Biochemist: The target is the bacterial toxin RelE, with this sequence: MQTIVELPEFIKRASNLLKDGEKASIINYLAFHPQAGDLIQGTGGIRKLRWSAQGKGKSGGVRVIYYYHNGCVPLFLLTVFGKGEKANISKSERNELSKLTELLLKRYGG

The starting binder is an antibody Fv, numbered sequentially along each chain: VH: QVQLVQSGAEVKKPGASVKVSCKASGYSILVFGINWVRQAPGQGLEWMGEILLFSGETYYDEKFQGRVTMTRDTSISTAYMELSRLRSDDTAVYYCARDEFDYGSGLAYWGQGTTVTVSS VL: DIQMTQSPSFLSASVGDRVTITCRASQSIGTSLAWYQQKPEKAPKRLIYKASNLASGVPSRFSGSGSGTEFTLTISSLQPEDFATYYCQQDYNTLPTFGQGTKLEIK

This is the structural model for those sequences.
């Protein structure tokens, strides 16, 4: 089972965007399906998982941005975006994320 | 080494606006928040708000709601705080500060401060 | 909002004294409390985080303790360079707040 670490931006954004139990469901899902999200090119392993609100309403889903390397390095929850927020991650943002993934791998990797 | 460098001192008249910048350098900061804290002469520290650099989401203290706007430019790792409809009691030193990876660890890094003087 | 109350607001002590500053939260904040030192015309410097962890580069004479609503900062043997104002801060939720400060003077 994959170790999950929440970074500060994810913690704060999730508290506003996710309803009761949704964060726990996302974390549990990624613990068992760490490669479920689509790779974001040029980031060194950042993925985007689309997560739909289940059940009632058309409030829309969220996109979870996370780093997964392998089972020996924690999966890092970086941030989460709501429906209609931020359509694309720019080239400069992907470059910054690549620096972050290098740091995380160096600090926690084997 | 993480470093926060703020824009220089400002003198403003009542009713004007001021925009202070905070440029972050060192490790990638995209997943962190920049907090703004002010301190009037002889007074304590007053938290104003935070901007999350990746999303741009902001959190403001109720006292500043409607007068403060926090923005950022991720391409140059810079956060901005704009305070409008300035009053003489907005005279203060304005600091930017950043947290760490470990949530709940307070404000580990502080800018040098920007003095804003509001005088008629 | 979570209110943070420091006591005392002002403290006068001699070099070598043991000094204790307290901070009370209006509701439980677990251990989500930091302590800062600020010298005149300088930015604050973090001393303690998560109630009891010493920040890097901070002398071991500084220590923190507490959880829930009651917290203390202790300076075990006061040095001349410890003359400063001290602040606690809760970081429990998205609206962090500071205590009003404790000004420490060296006799």
């Amino acid at each position: 089972m994959q170790t999950i670490v929440e970074l500060p931006e994810f913690i704060k954004r999730a508290s506003n965007l996710l309803k009761d139990g949704e964060k726990a469901s996302i974390i549990n899902y990624l613990a068992f399906h760490p490669q479920a999200g689509d790779l974001i090119q040029g980031t060194g392993g950042i993925r985007k998982l689309r997560w739909s609100a289940q059940g009632k309403g058309k409030s829309g889903g969220v996109r979870v941005i996370y780093y997964y390397h392998n089972g020996c390095v924690p999966l890092f929850l970086l941030t989460v975006f709501g429906k209609g927020e931020k359509a694309n991650i720019s080239k400069s943002e992907r470059n910054e994320l690549s620096k972050l993934t290098e740091l995380l791998l160096k600090r926690y990797g084997g | 080494q993480v470093q926060l460098v703020q824009s220089g001192a400002e003198v403003k008249k009542p009713g004007a606006s001021v925009k202070v910048s905070c440029k972050a350098s060192g490790y990638s900061i995209l997943v962190f928040g920049i907090n703004w804290v002010r301190q009037a002469p002889g007074q304590g520290l007053e938290w104003m708000g935070e901007i999350l650099l990746f999303s741009g989401e902001t959190y403001y203290d109720e006292k500043f709601q409607g007068r403060v706007t926090m923005t950022r430019d991720t391409s140059i790792s810079t956060a901005y705080m704009e305070l409008s409809r300035l009053r003489s009691d907005d005279t203060a030193v304005y600091y930017c500060a950043r947290d760490e990876f470990d949530y709940g660890s307070g404000l580990a890094y502080w800018g040098q401060g920007t003095t804003v003087t509001v005088s008629s | 909002d979570i209110q943070m109350t420091q006591s005392p607001s002002f403290l006068s002590a001699s070099v070598g004294d043991r000094v204790t500053i307290t901070c009370r939260a209006s509701q439980s904040i677990g251990t989500s409390l930091a302590w800062y030192q600020q010298k005149p015309e300088k930015a604050p410097k973090r001393l303690i985080y998560k109630a009891s962890n010493l920040a890097s580069g901070v002398p071991s004479r500084f220590s923190g303790s507490g959880s829930g609503t009651e917290f203390t900062l202790t300076i075990s043997s006061l040095q001349p360079e410890d003359f400063a104002t001290y602040y606690c801060q809760q970081d429990y939720n998205t609206l962090p707040t500071f205590g009003q400060g404790t000004k420490l003077e060296i006799k």

How does it sit?

Structural biologist: All structures and binding changes here come from a model's assessment of each interface, and none is measured. Heavy-chain Y27, S28, L30 and V31 in CDR-H1 lie along a target helix bearing E96, L97, L100 and L103. In CDR-H2, heavy-chain F54 reaches target T79 and F81, while CDR-H3 covers target L7, P8 and I11. Heavy-chain E50 and D99 form salt bridges with target K12, and heavy-chain E57 pairs with target R13.

Biochemist: Heavy-chain Y103M, in CDR-H3: keep or toss, binding-wise?

Structural biologist: Either. Predicted binding is about the same, so the start remains the current lead. Tyrosine rests against target P8, I11 and K12, whereas methionine holds only I11, and heavy-chain F101 slips off target L7. The ring's broader coverage seems dispensable.

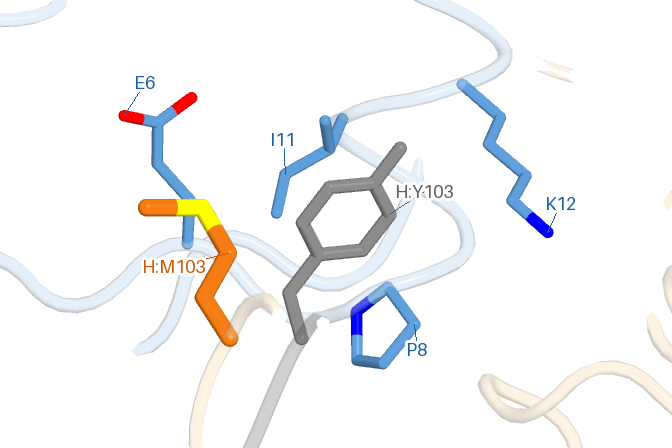
Heavy-chain Y103M is shown near target P8, I11 and K12, with the old side chain gray, the new one orange and target residues blue. Here and below, any dashes link polar atoms that lie close in one sampled model; a bond that most other predictions lack is treated as absent in the text.

Biochemist: Is heavy-chain S28P, in CDR-H1, expected to be affinity-enhancing or affinity-reducing?

Structural biologist: Expected to be enhancing, and it becomes the current lead. Serine hydrogen-bonds to the backbone of target E96 and touches L100. Proline gives up that bond but lies against both target L100 and L103. A nonpolar side chain probably suits these leucines better.

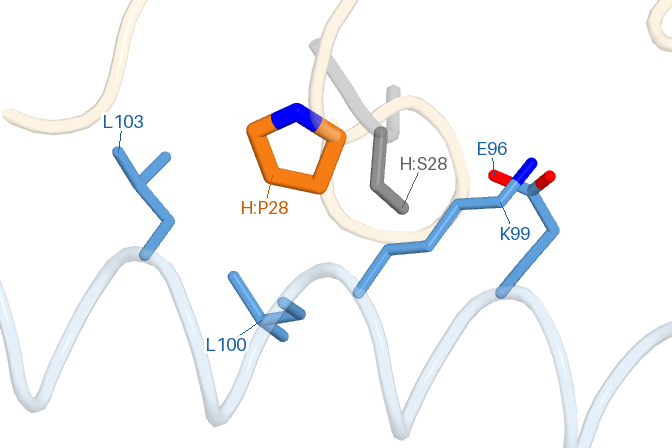
Heavy-chain S28P is shown beside target E96, K99, L100 and L103.

Biochemist: If we make heavy-chain P28I and E100D, do we lose affinity?

Structural biologist: No, we are predicted to gain it, and both swaps carry forward. Isoleucine keeps the leucine contacts and adds target K99. The heavy-chain L30 backbone gains a hydrogen bond to target E96, while heavy-chain Y27 leaves target L103. In CDR-H3, position 100 only grazes target P8 with either acid. Neither swap can take the credit alone.

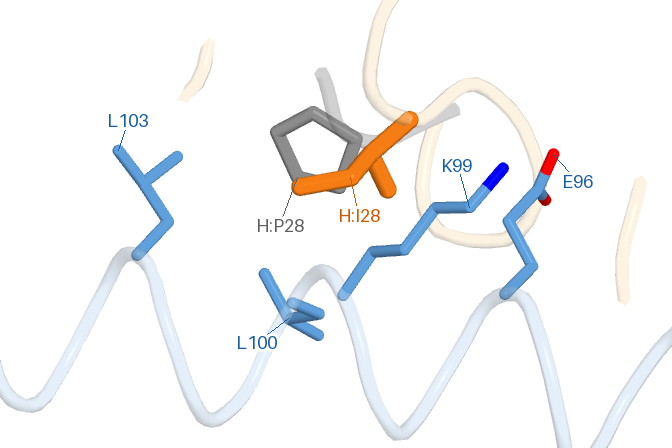
Heavy-chain P28I is shown beside target E96, K99, L100 and L103.

Biochemist: Heavy-chain D99V with Y103Q, both in CDR-H3: keep or toss?

Structural biologist: Toss; modelled binding worsens. Valine trades the salt bridge with target K12 for contact with P8, and glutamine retains only target I11 among the tyrosine's partners. Heavy-chain F32, E50 and Y59 gain packing without making up the difference. The lost charge pair is a plausible cause, though the glutamine may contribute.

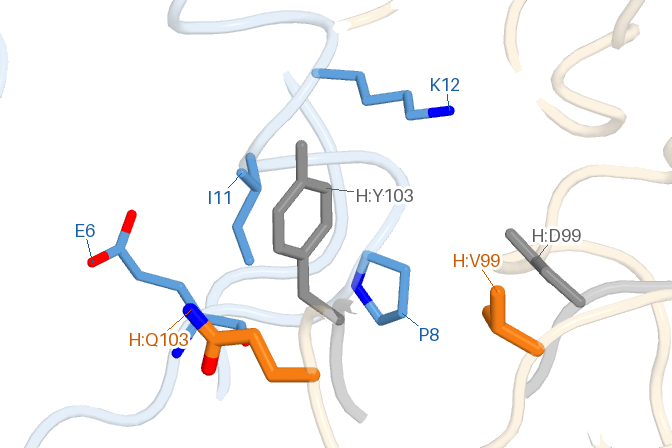
Heavy-chain D99V and Y103Q are shown with target P8, I11 and K12.

Biochemist: Would you expect heavy-chain D102E to enhance or reduce affinity?

Structural biologist: It is expected to enhance it, making this variant the current lead. The CDR-H3 side chain keeps its charge and grows by a methylene, but only brushes target P8 before and after. The contacts don't explain the gain.

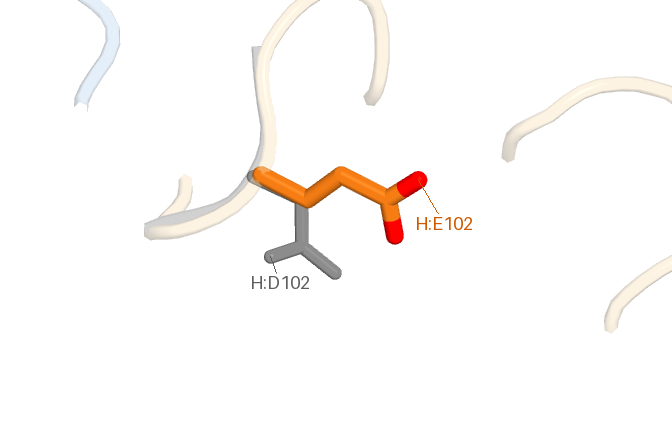
Heavy-chain D102E is shown with no target residue near enough to draw.

Biochemist: If we make heavy-chain I28S and F54D, do we lose affinity?

Structural biologist: Yes, predicted affinity falls sharply. In the current lead, the isoleucine lies along target E96, K99, L100 and L103, and the phenylalanine sits among target I65, T79, F81, K86, I89 and L97. The variant cannot be placed reliably, so its contacts are unknown. Burying aspartate in such oily surroundings is probably costly, but the swaps aren't separated.

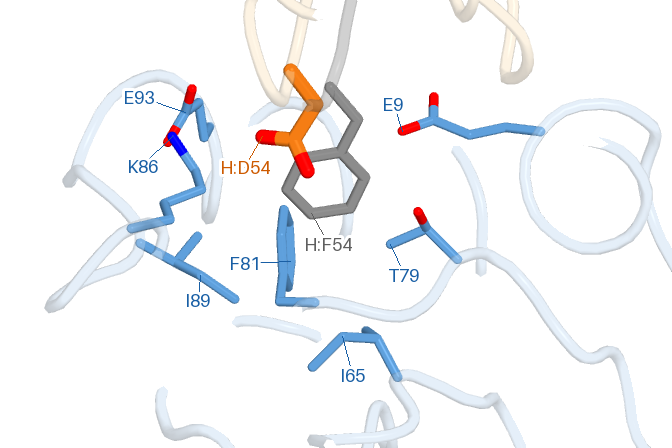
Heavy-chain F54D is laid onto the earlier design's pose, near target I65, T79, F81 and I89.

Biochemist: Heavy-chain S55R in CDR-H2 with F101L in CDR-H3: keep or toss?

Structural biologist: Toss; computed binding is far worse. Serine hydrogen-bonds to target E9 through both side chain and backbone. Arginine loses those bonds and brings positive charge close to target R13, although it gains a salt bridge with target E85 and a hydrogen bond to the K86 backbone. The leucine meets target R107 instead of L7, F76 and L104. CDR-H1 contacts shift too, with heavy-chain I29 partly replacing I28 on the helix.

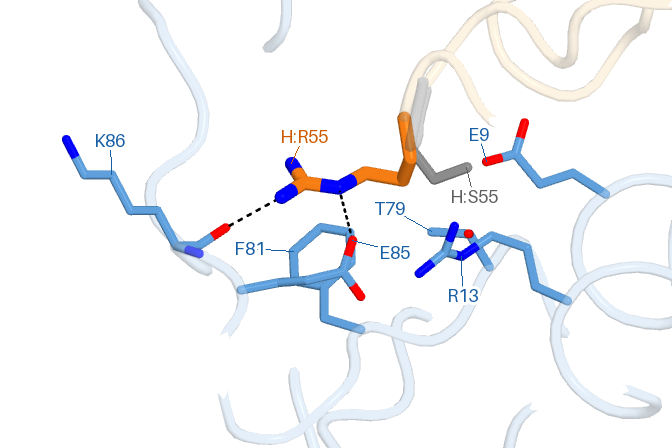
Heavy-chain S55R is shown among target E9, R13, E85 and K86.

Biochemist: Is heavy-chain F101L alone expected to be enhancing or reducing?

Structural biologist: Expected to be neither, so the current lead keeps phenylalanine. Leucine holds target L7 and lets go of F76 and L104 at little apparent cost. That points to S55R as the main liability in the previous pair, perhaps through its lost hydrogen bonds and charge repulsion.

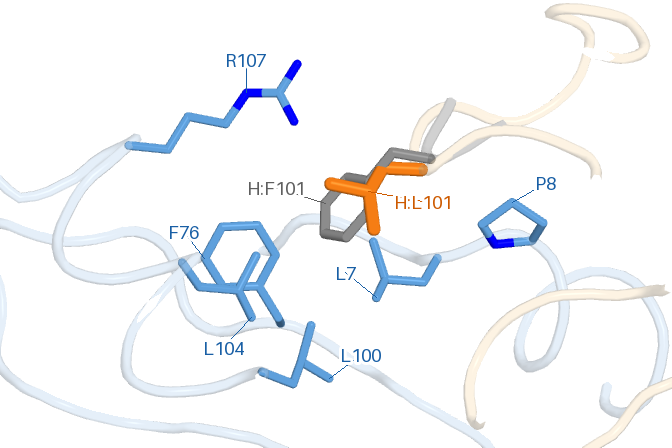
Heavy-chain F101L is shown with target L7, F76 and L104.

Biochemist: If we combine heavy-chain F101M with light-chain T94G, do we lose affinity?

Structural biologist: Yes, modelled affinity falls. Methionine keeps target L7 and L104 but misses F76. In CDR-L3, threonine leans on target K12, whereas glycine makes no lasting contact. Since heavy-chain position 101 tolerates leucine, I suspect the glycine, but this variant doesn't isolate it.

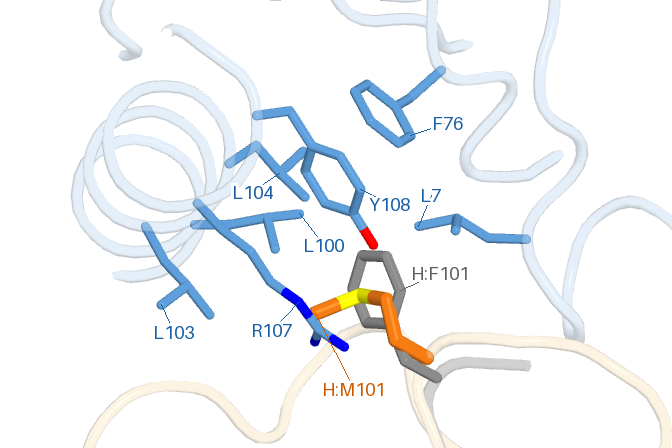
Heavy-chain F101M is shown near target L7, F76, L104 and Y108.

Biochemist: Heavy-chain E50D with F101M: keep or toss?

Structural biologist: Toss; predicted binding worsens greatly. Methionine again touches target L7 and L104, and the aspartate in CDR-H2 still pairs with target K12. Elsewhere, the backbones of heavy-chain I29 and L30 lose their hydrogen bonds to target E96. The shorter acid might pull the binder out of position to reach the lysine, though either swap could contribute.

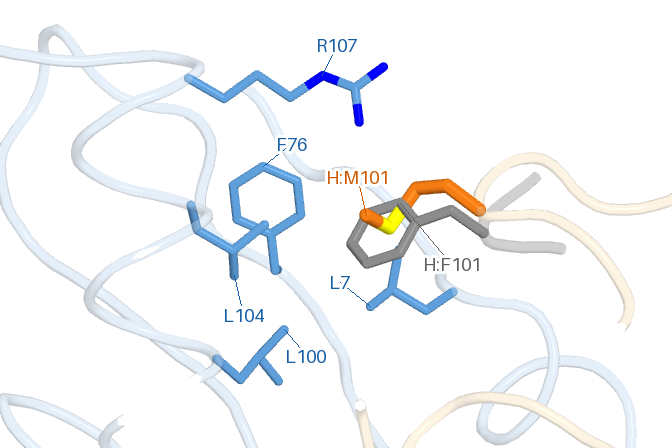
Heavy-chain F101M is shown near target L7, F76, L100 and L104.

Biochemist: Are heavy-chain Y27P and I28H together expected to enhance or reduce affinity?

Structural biologist: Expected to reduce it, by a lot. Tyrosine only skims target E96, and its proline replacement reaches target L103. Histidine keeps target L100 and L103 but loses E96 and K99. The CDR-H1 backbone bonds to target E96 also disappear, suggesting that this pair seats the loop less well.

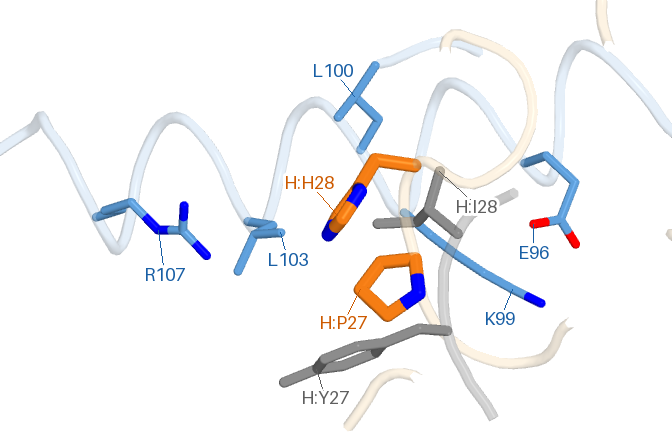
Heavy-chain Y27P and I28H are shown beside target E96, K99, L100 and L103.

Biochemist: If we make heavy-chain I28P and F54L, do we lose affinity?

Structural biologist: No, the prediction is a gain, and this becomes the current lead. Proline retains target K99, L100 and L103 but not E96. Leucine preserves the backbone hydrogen bond to target E9, yet its packing shrinks to target T79. Hydrogen bonds to target N16 and E96 go as well, so the contacts don't account for the improvement. Proline may stiffen the loop helpfully, but neither swap is isolated here.

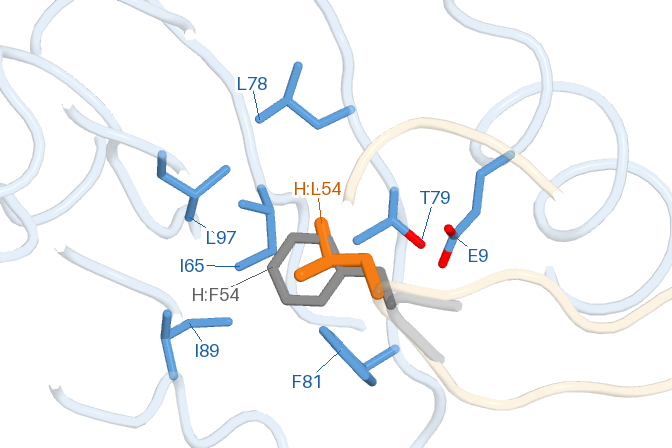
Heavy-chain F54L is shown with target E9, T79, F81 and L97.

Biochemist: Heavy-chain G104Y, in CDR-H3: keep or toss?

Structural biologist: Toss; computed binding drops steeply. Glycine has no stable contact, while tyrosine reaches target I11, and the hydrogen bonds to target N16 return. However, heavy-chain D99 loses its salt bridge with target K12, and heavy-chain P28 and F101 lose some packing. The loop may need glycine's small size or backbone freedom.

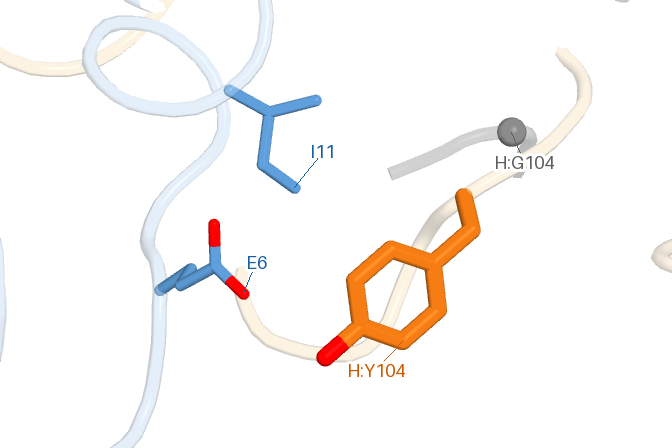
Heavy-chain G104Y is shown near target E6 and I11.

Biochemist: Is heavy-chain L53S expected to be enhancing or reducing?

Structural biologist: Expected to be neither, and leucine stays. Both residues at this CDR-H2 position hardly reach target E9, which may explain the tolerance, although heavy-chain E57 loses its packing against target R13.

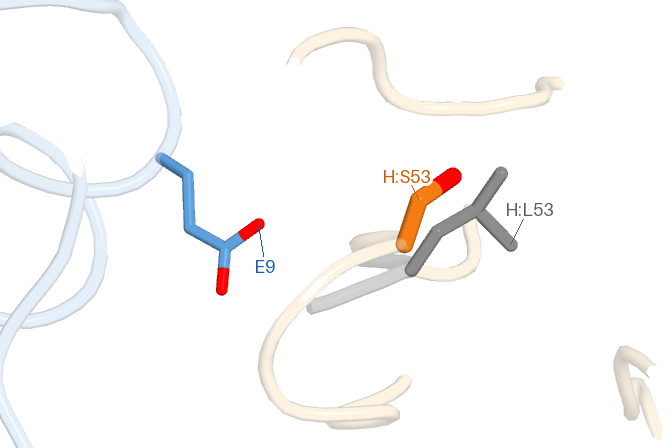
Heavy-chain L53S is shown near target E9.

Biochemist: If we make heavy-chain V31L and E57A, do we lose affinity?

Structural biologist: Yes, predicted affinity falls. Valine fits against target L7, L78 and L100, and leucine, despite being larger, loses L78. Alanine still touches target R13 but cannot form glutamate's salt bridge. Poorer fit, lost charge pairing or both could be responsible.

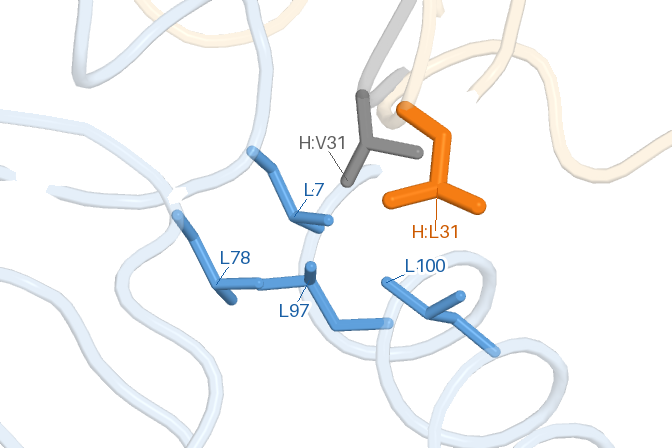
Heavy-chain V31L is shown among target L7, L78, L97 and L100.

Biochemist: Light-chain T94E: keep or toss?

Structural biologist: Toss; modelled binding worsens. Threonine rests against target K12, and although glutamate could in principle pair with lysine, it finds no steady partner. An opposite charge nearby apparently isn't enough without suitable geometry.

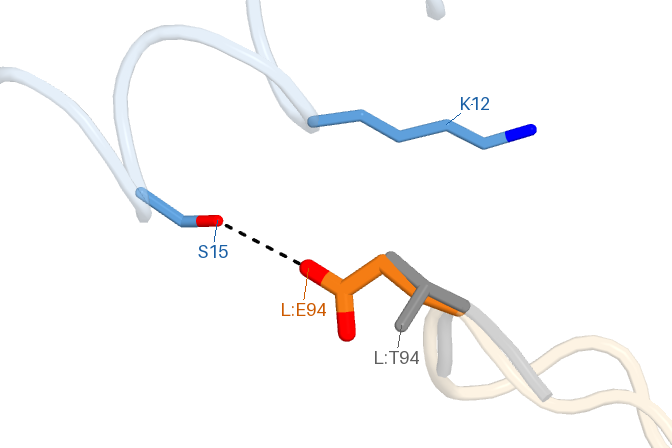
Light-chain T94E is shown near target K12 and S15.

Biochemist: Which design comes out best overall?

Structural biologist: The one carrying heavy-chain S28P, F54L, E100D and D102E, which is predicted to bind far better than the start, with a confidently modelled interface. Its sequence is: VH: QVQLVQSGAEVKKPGASVKVSCKASGYPILVFGINWVRQAPGQGLEWMGEILLLSGETYYDEKFQGRVTMTRDTSISTAYMELSRLRSDDTAVYYCARDDFEYGSGLAYWGQGTTVTVSS VL: DIQMTQSPSFLSASVGDRVTITCRASQSIGTSLAWYQQKPEKAPKRLIYKASNLASGVPSRFSGSGSGTEFTLTISSLQPEDFATYYCQQDYNTLPTFGQGTKLEIK

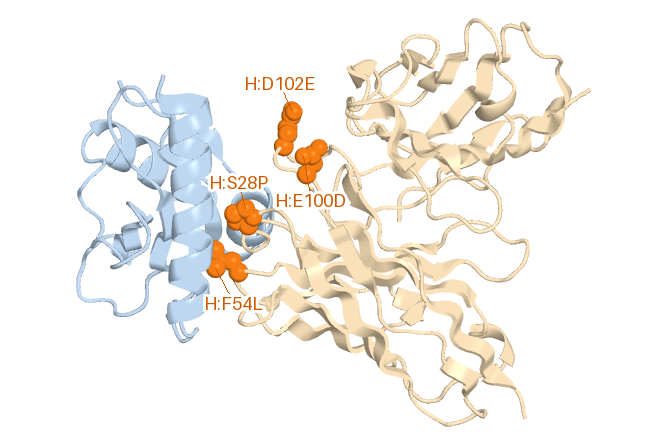
The whole final complex is shown with the target pale blue, the binder pale orange and side chains that differ from the start as orange spheres.

Biochemist: So what does this target want from a binder?

Structural biologist: The predictions favor nonpolar side chains along its leucine-rich helix: proline or isoleucine at heavy-chain position 28, supported by L30 and V31. They favor heavy-chain E50 and D99 as acidic partners for target K12, with light-chain T94 alongside. Heavy-chain E57 pairs with target R13, and the small, polar heavy-chain S55 bonds to target E9.

Elsewhere on the heavy chain, the better designs keep position 54 hydrophobic, and glutamate is preferred at 102 for no visible reason. Leucine at 101, methionine at 103 and serine at 53 are tolerated.

The predictions argue against tyrosine at heavy-chain 104, arginine at heavy-chain 55 and glutamate at light-chain 94. With less certainty, because the swaps come in pairs, they also discourage putting aspartate at heavy-chain 54, combining heavy-chain P27 with H28, and shortening or removing the acids that face target K12 and R13.